The target is a protein from Alicyclobacillus hesperidum annotated as a hexapeptide repeat of succinyl-transferase. The site is a helical stretch near its N-terminus, together with a nearby loop, where aromatic and aliphatic side chains lie among a few charged ones.

Target sequence: MGLRVRYYFESILSWVIITYLKKKGATIGEGVRFRGFPRLRLTDFPLLTIGEGTEIDEDVLIWQGGQSPIHIGRNCYIGIGTIINSSAGMMLEIGDNTLVGAYCVVQNNNHGINRGKLIRLQDNVGKPLVIGRDCWLGAHVCVLGGASIGDGAVVGAQSLVNRPVEPFTVVGGVPARVLKLRG

Starting minibinder, 73 residues: DEIKQIIEQLKKMLLEAQKNGDEELARVLVALLVILYKADDDDDDDDDDDDDEFSEDDFKFLKRLIEFIEKLR

Backbone model:
């Protein structure tokens, strides 16, 4: 089969992205790999941390507002097309060894919905969002701010997580509910 | 032919990176040039089956990669 140029182009792309991020002040661990073109909307690069060995698949949007830390732990996988959005000065954390499926939305901010104002004119409000270690989020999962996911939890595909999830539980649905213990 | 135009573009980008002292960008551009020269120079290999691994999709990827590099600069 010989040498495939696409493989080298992809490796170069990853190195370019990592070099750029480090140059702008982000902390990028050894062995981090971008497996395609990401979408990067970053404001405070020093507040972005991606841990050793983590893989970011193509078309992942990392969207960071001002003063809004994003910490992705070690040896994670972030699936194709997933959106990771931190704003309103709030922290977003994904713990080590966590697998995030394709086309997930992990977002820690909301608009205000007070009746006396147009929603578009209300300030964004946020809550910290923490996804623990050794978690698995299936494809098309939506995780909202304040909905911390405990270590070892599993979230079924197409679930909405809007409340805390206990460690080592399997949850699913809209809104997500406990289905069983991880066993 | 389009590959040769890209090679000339990359050479110009490399010269500019070297003048600006941007060693990391220069290394990226050299790596791209080496890959492209190897693909362009395979005529003297014995493999006439050459797979044509430089597909239209690979060319689109390369163009997007070059745009991405310039956008980050």
């Amino acid at each position: 089969m010989g040498l495939r140029v696409r493989y080298y182009f992809e490796s170069i792309l990853s190195w370019v992205i990592i070099t750029y991020l480090k140059k702008k002040g982000a902390t990028i661990g050894e062995g981090v790999r971008f497996r395609g073109f990401p979408r990067l909307r970053l404001t405070d690069f020093p507040l972005l941390t991606i841990g050793e060995g983590t893989e970011i698949d193509e078309d992942v949007l990392i969207w960071q507002g001002g003063q809004s830390p994003i910490h992705i732990g070690r040896n994670c996988y972030i699936g194709i097309g997933t959106i990771i959005n931190s704003s309103a000065g709030m922290m977003l954390e994904i713990g080590d060894n966590t697998l995030v499926g394709a086309y997930c939305v992990v977002q820690n901010n909301n608009h205000g919905i007070n009746r006396g104002k147009l929603i578009r004119l209300q300030d964004n409000v946020g809550k910290p969002l923490v996804i623990g270690r050794d978690c698995w989020l299936g494809a098309h999962v939506c995780v909202l701010g304040g909905a911390s996911i405990g270590d070892g939890a599993v979230v079924g595909a197409q679930s909405l997580v809007n409340r805390p999830v206990e460690p080592f539980t399997v949850v699913g649905g809209v809104p997500a509910r406990v289905l069983k213990l991880r066993g | 032919d389009e590959i040769k135009q890209i090679i000339e573009q990359l050479k110009k980008m490399l010269l500019e990176a070297q003048k600006n002292g941007d060693e990391e960008l220069a290394r990226v551009l050299v790596a791209l040039l080496v890959i492209l020269y190897k693909a362009d120079d395979d005529d003297d290999d014995d493999d006439d089956d050459d797979d044509d691994e430089f597909s239209e999709d690979d060319f689109k990827f390369l163009k997007r990669l070059i745009e991405f590099i310039e956008k980050l600069r």

All structures and binding effects described here are computed, not measured in a laboratory.

At the start, the binder's helix 2 lays V28, L32 and I35 along the target from V5 to V16. Helix 4 runs from target R6 to Y20 and also meets loop residue F37. Every mutation is in the binder, and each design is built on and compared with the template, the best design so far.

The predicted effect of D58E + F61V on binding is a large reduction. In the template's helix 4, D58 forms a salt bridge with target R6, while F61 lies against target R6, F9, E10, L13 and F37. Valine probably cannot span that surface, although the variant has no reliable pose and the longer acid may share the cost.

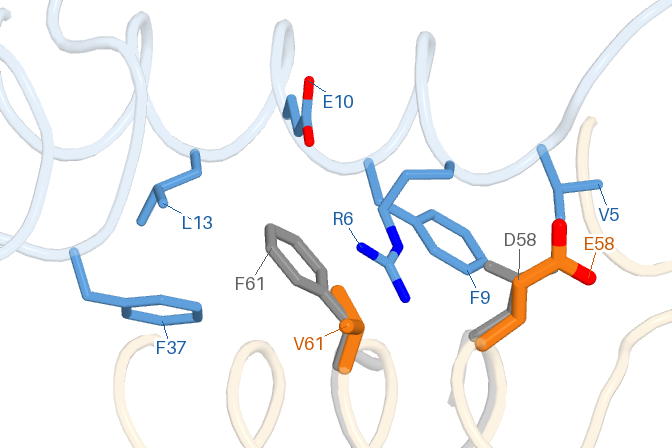
D58E + F61V laid onto the template's pose near target R6, F9 and F37, with old side chains gray, new ones orange and target residues blue. Only one of the repeated predictions is pictured each time, with dashes for its possible hydrogen bonds; a bond that most other predictions lack is treated as absent in the text.

Modelled binding after D22A + F68I is worse than the template's. Loop residue D22 only grazes target K23, whereas F68 in helix 4 bridges target L13, I17 and F37. Isoleucine keeps just F37, so the missing ring seems the likelier cause.

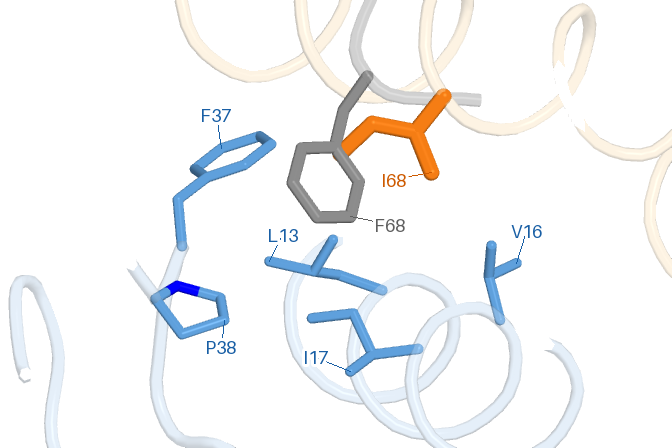
F68I beside target L13, I17 and F37.

With F54L + L62G, predicted binding goes down. Loop residue F54 and helix 4 residue L62 both cover target F9 in the template. Glycine removes a side chain and tends to loosen helices, a plausible explanation, though the variant cannot be placed with confidence.

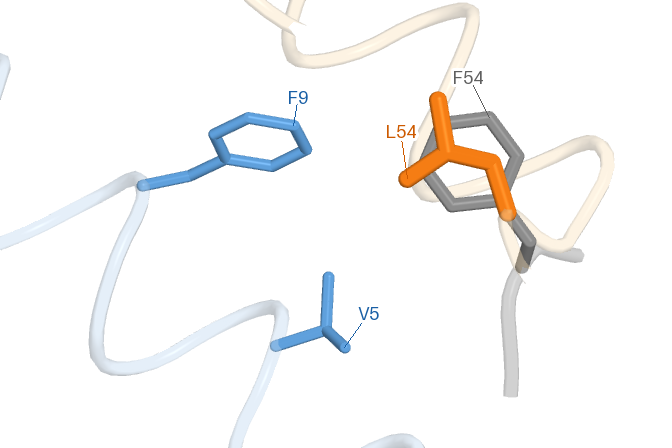
F54L beside target V5 and F9.

The computed effect of F54L + I69E is a reduction in binding. Leucine keeps target V5 but loses F9, and binder D57 loses its backbone hydrogen bond to target R6. Position 69 still meets target V16, now setting a charge against a nonpolar side chain, which is probably unfavorable.

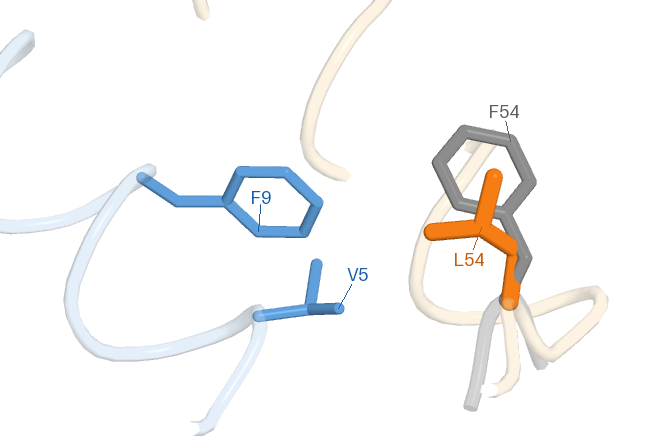
F54L with target V5 and F9.

Binding after F61I + L62V is predicted to be weaker than the template's. Both original residues rest on target F9, and the new pose is uncertain. Beta-branched replacements reach less far and suit a helix less well, and either property could matter.

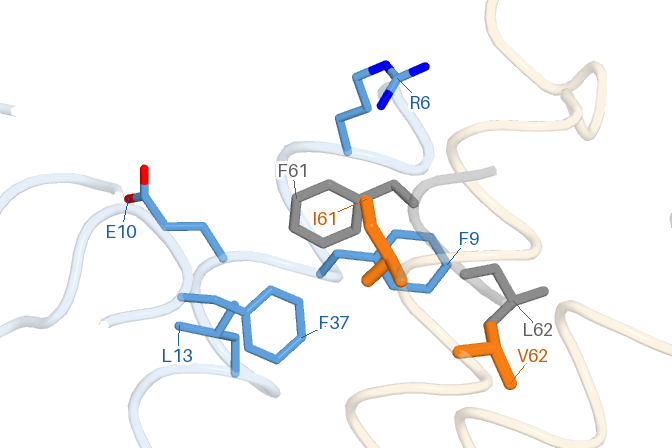
F61I + L62V near target R6, F9, L13 and F37.

With F54A + R73Y, expected binding stays about level, and the template is kept. Alanine gives up target V5 and F9, while the terminal tyrosine brushes target V16, T19, Y20 and K23, where arginine has no lasting contact. Either the changes offset each other or neither matters much.

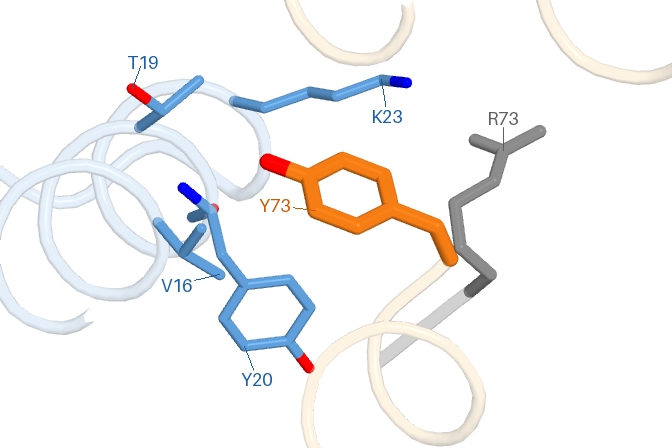
R73Y near target V16, T19, Y20 and K23.

V28I + L65R brings a large predicted reduction in binding. In the template, V28 meets target W15 and V16, and L65 sits among target F9, L13 and F37. No dependable pose emerges, but burying arginine's charge in that oily patch looks more disruptive than slightly enlarging valine.

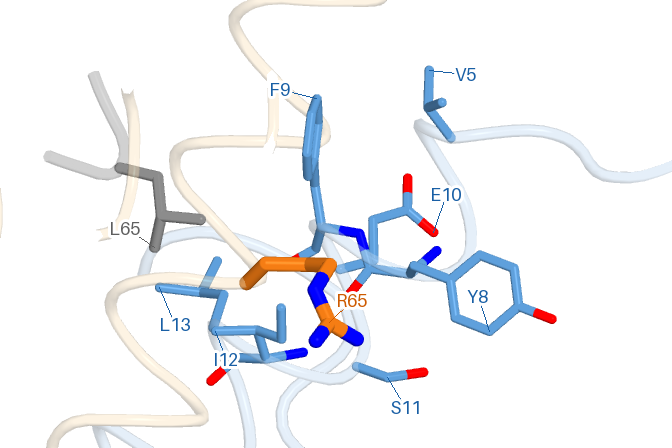
L65R laid onto the template's pose near target F9, I12 and L13.

Computed binding after L32A + R64W is far worse than the template's. Alanine cannot match the reach of L32 toward target F9 and I12, and tryptophan may crowd target F37, where R64 rests. Without a trustworthy pose, both remain conjectures.

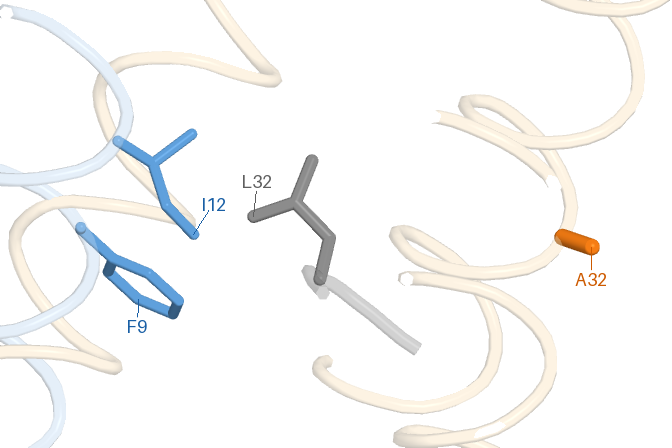
L32A laid onto the template's pose beside target F9 and I12.

With D52W + F54I, predicted binding goes up, and this design becomes the template. D52, in an acidic loop, has no stable contact, but tryptophan there lies against target R4, V5 and Y8. I54 keeps target V5 while releasing F9. The broad indole plausibly extends the buried surface, though neither mutation is tested alone.

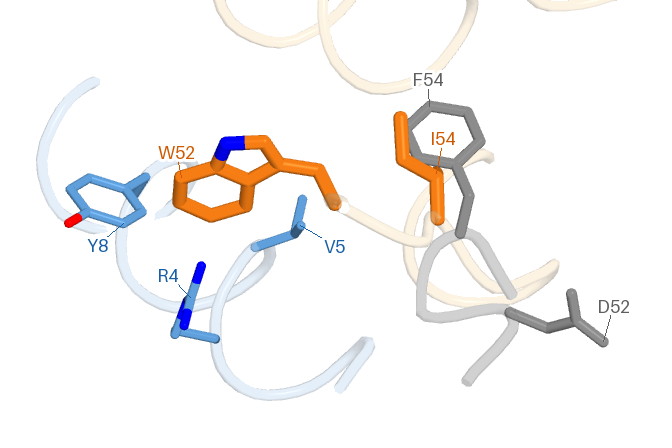
D52W + F54I near target R4, V5 and Y8, with the old binder laid onto the new pose.

The modelled effect of D58L + F61I is a large reduction in binding. Leucine cannot form the salt bridge to target R6, and isoleucine lacks the ring that spreads across target F9, L13 and F37. The pose is unresolved, and both losses may contribute.

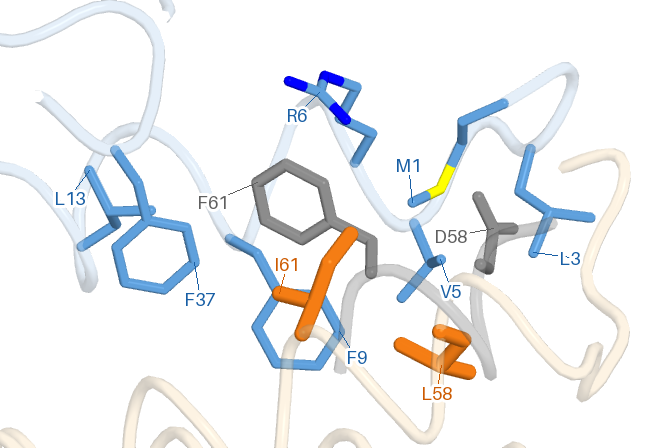
D58L + F61I near target R6, F9, L13 and F37.

Binding after L65R + L72V is expected to be far poorer than the template's. L65 touches target L13 and F37 in the template, and L72 touches target Y20. Arginine at 65 again accompanies an uncertain pose, consistent with a poorly tolerated charge, although shortening residue 72 may also count.

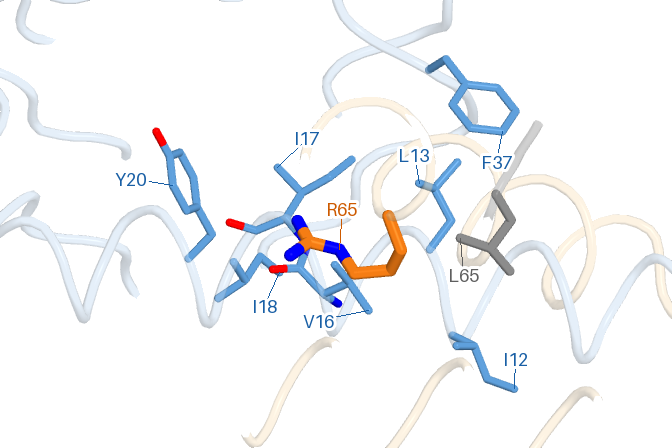
L65R laid onto the template's pose near target L13, V16 and F37.

With D43E + K71L, computed binding rises, and both mutations are carried forward. Position 43 in helix 3 makes no persistent contact before or after. Near the end of helix 4, leucine replaces an unengaged lysine and settles on target Y20, while neighboring L72 gains target V16 and T19. A larger nonpolar patch around the tyrosine is the likely benefit.

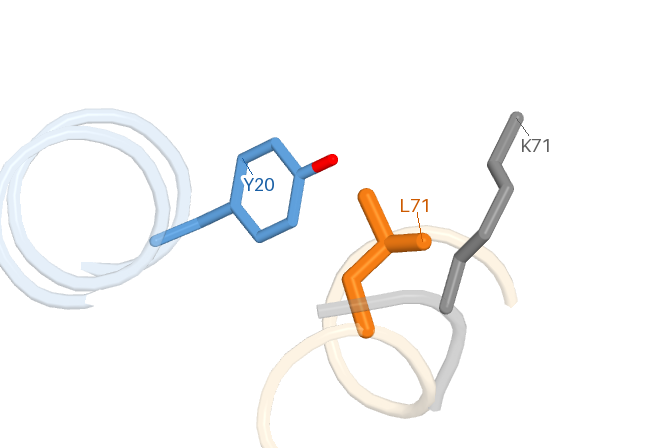
K71L beside target Y20, with the old binder laid onto the new pose.

The predicted effect of F61V + L65I is a large loss of binding. I65 preserves the contacts with target F9, I12 and L13, but V61 holds only target F9 and F37, losing R6, E10 and L13. The hydrogen bond from binder D57 to target R6 also disappears. This pattern points to the ring at 61.

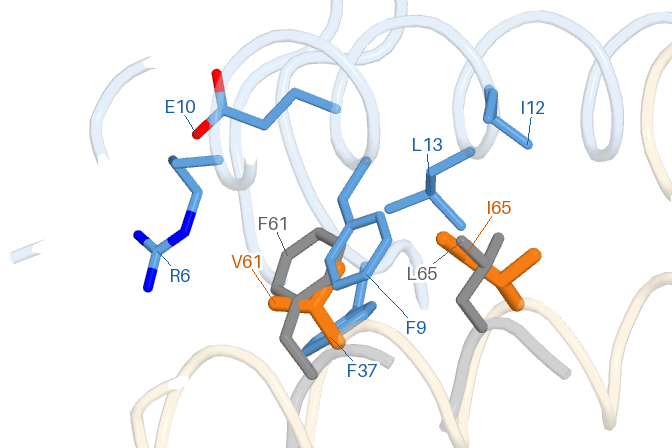
F61V + L65I among target R6, F9, E10, I12, L13 and F37.

Modelled binding after L25D + R64Y is far below the template's. Aspartate in helix 2 loses a glancing contact with target W15, and tyrosine still meets target F37. Farther away, binder L71 leaves target Y20, and L72 leaves target V16 and T19. The local contacts do not explain so large a drop, but a shift of helix 4 might.

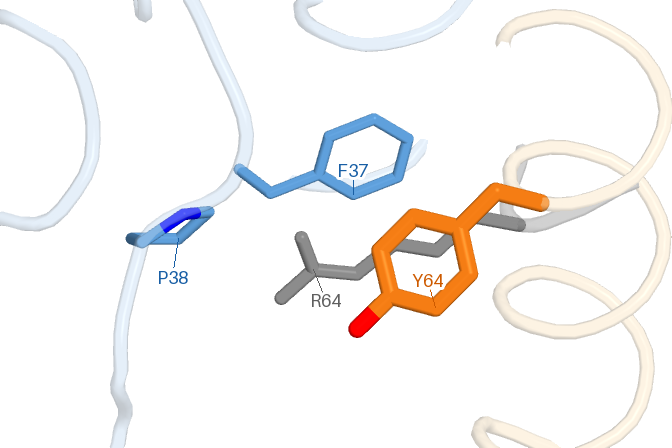
R64Y beside target F37 and P38.

With W52F + L72V, predicted binding falls. The smaller ring no longer holds target V5 and Y8. Valine keeps target Y20 but loses W15, V16, T19 and a backbone hydrogen bond to K23, and binder L71 slips off Y20. Both ends of the interface thus appear to loosen.

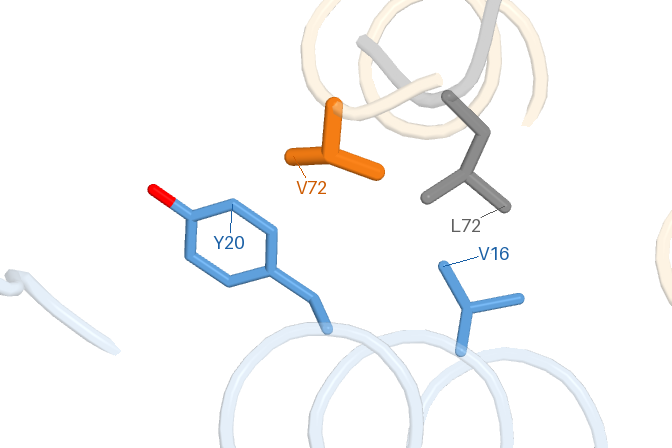
L72V near target V16 and Y20, with the old binder laid onto the new pose.

The computed effect of I35V + D50E is an improvement in binding, giving a new template. Position 35 keeps target Y8 and trades V5 for F9, while loop residue E50 only skims target M1. Along helix 2, E24 gains a hydrogen bond to target W15, R27 leans on the same ring, and V28 regains target V16. The smaller valine may let this helix seat more closely, though its role is not isolated.

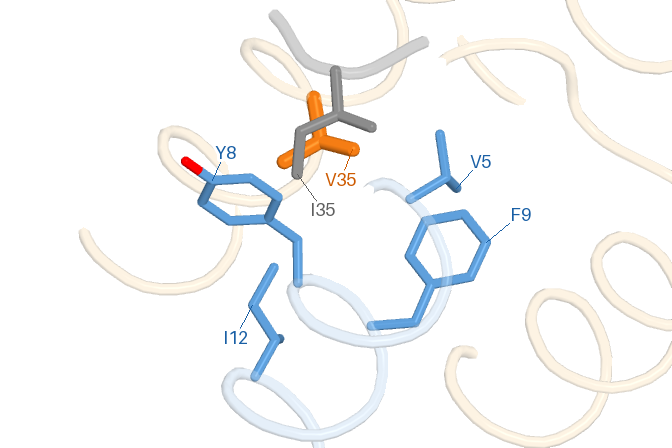
I35V among target V5, Y8, F9 and I12.

Binding after L25V + L72V is predicted to be much worse than the template's. Position 25 has no steady partner in either form. V72 loses target V16, T19 and the hydrogen bond to K23, while binder L71 parts from target Y20 and binder E24 loses its hydrogen bond to target W15. The disturbance seems to involve both helices.

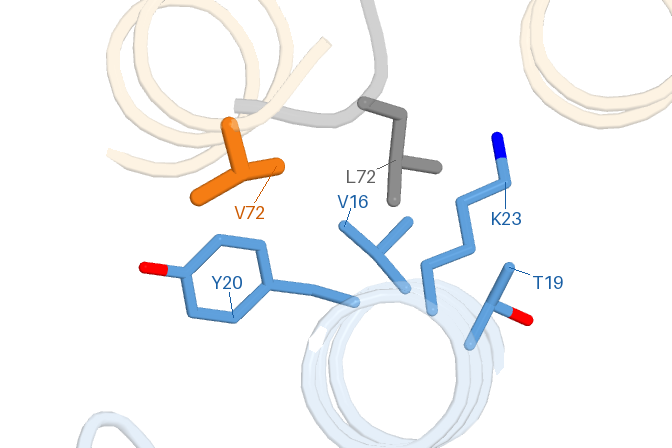
L72V near target V16, T19, Y20 and K23.

With S55D + L72V, expected binding goes down. Aspartate replaces an unengaged loop serine and forms a salt bridge with target R4. Yet V72 again retains only target Y20, and binder L71 again loses that ring. The new ion pair apparently cannot repay the lost packing.

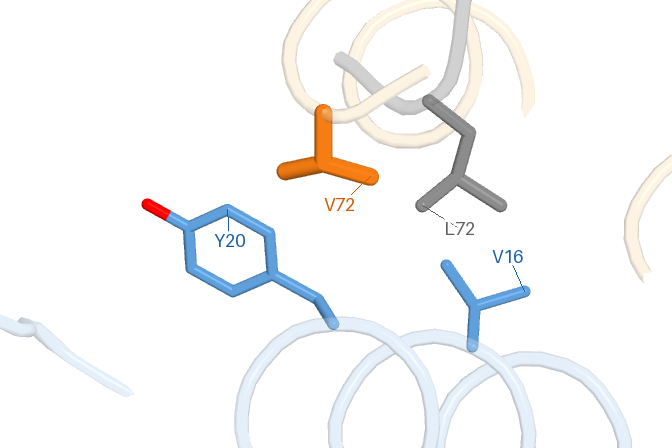
L72V beside target V16 and Y20, with the old binder laid onto the new pose.

The best design overall carries I35V + D43E + D50E + D52W + F54I + K71L. It is predicted to bind far better than the starting design, with a confidently modelled interface.

Final sequence: DEIKQIIEQLKKMLLEAQKNGDEELARVLVALLVVLYKADDDEDDDDDDEDWEISEDDFKFLKRLIEFIELLR

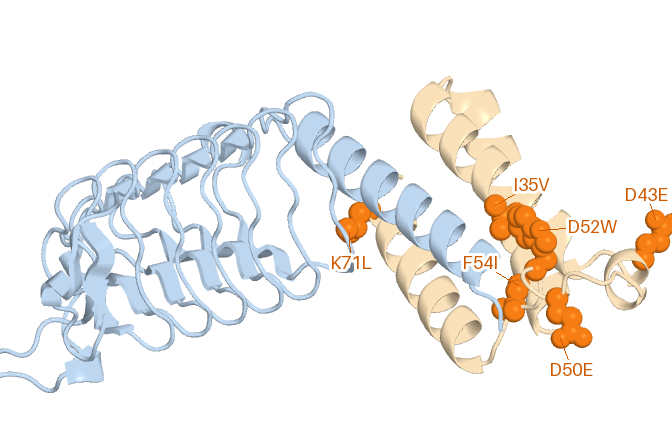
The final complex, with the target pale blue, the binder pale orange and side chains that differ from the start as orange spheres.

The predictions favor a continuous nonpolar face on the binder, centered on target F9, L13 and F37. Phenylalanines at binder positions 61 and 68 and leucines at 32, 62 and 65 form this core. At one end, they favor tryptophan at 52 against target R4, V5 and Y8, with isoleucine sufficient at 54. At the other, they favor leucines at 71 and 72 around target Y20. Valine suits position 35, and polar contacts lie at the rim, where binder D57 and D58 meet target R6 and binder E24 meets target W15.

Because the mutations come in pairs, the firmest warnings are those that recur. Every design with valine or isoleucine at 61, arginine at 65, valine at 72 or a replacement for D58 has weaker predicted binding. On thinner evidence, the predictions also disfavor trimming binder positions 32, 62 or 68, placing an aromatic ring at 64, or introducing an acid at 25 or 69.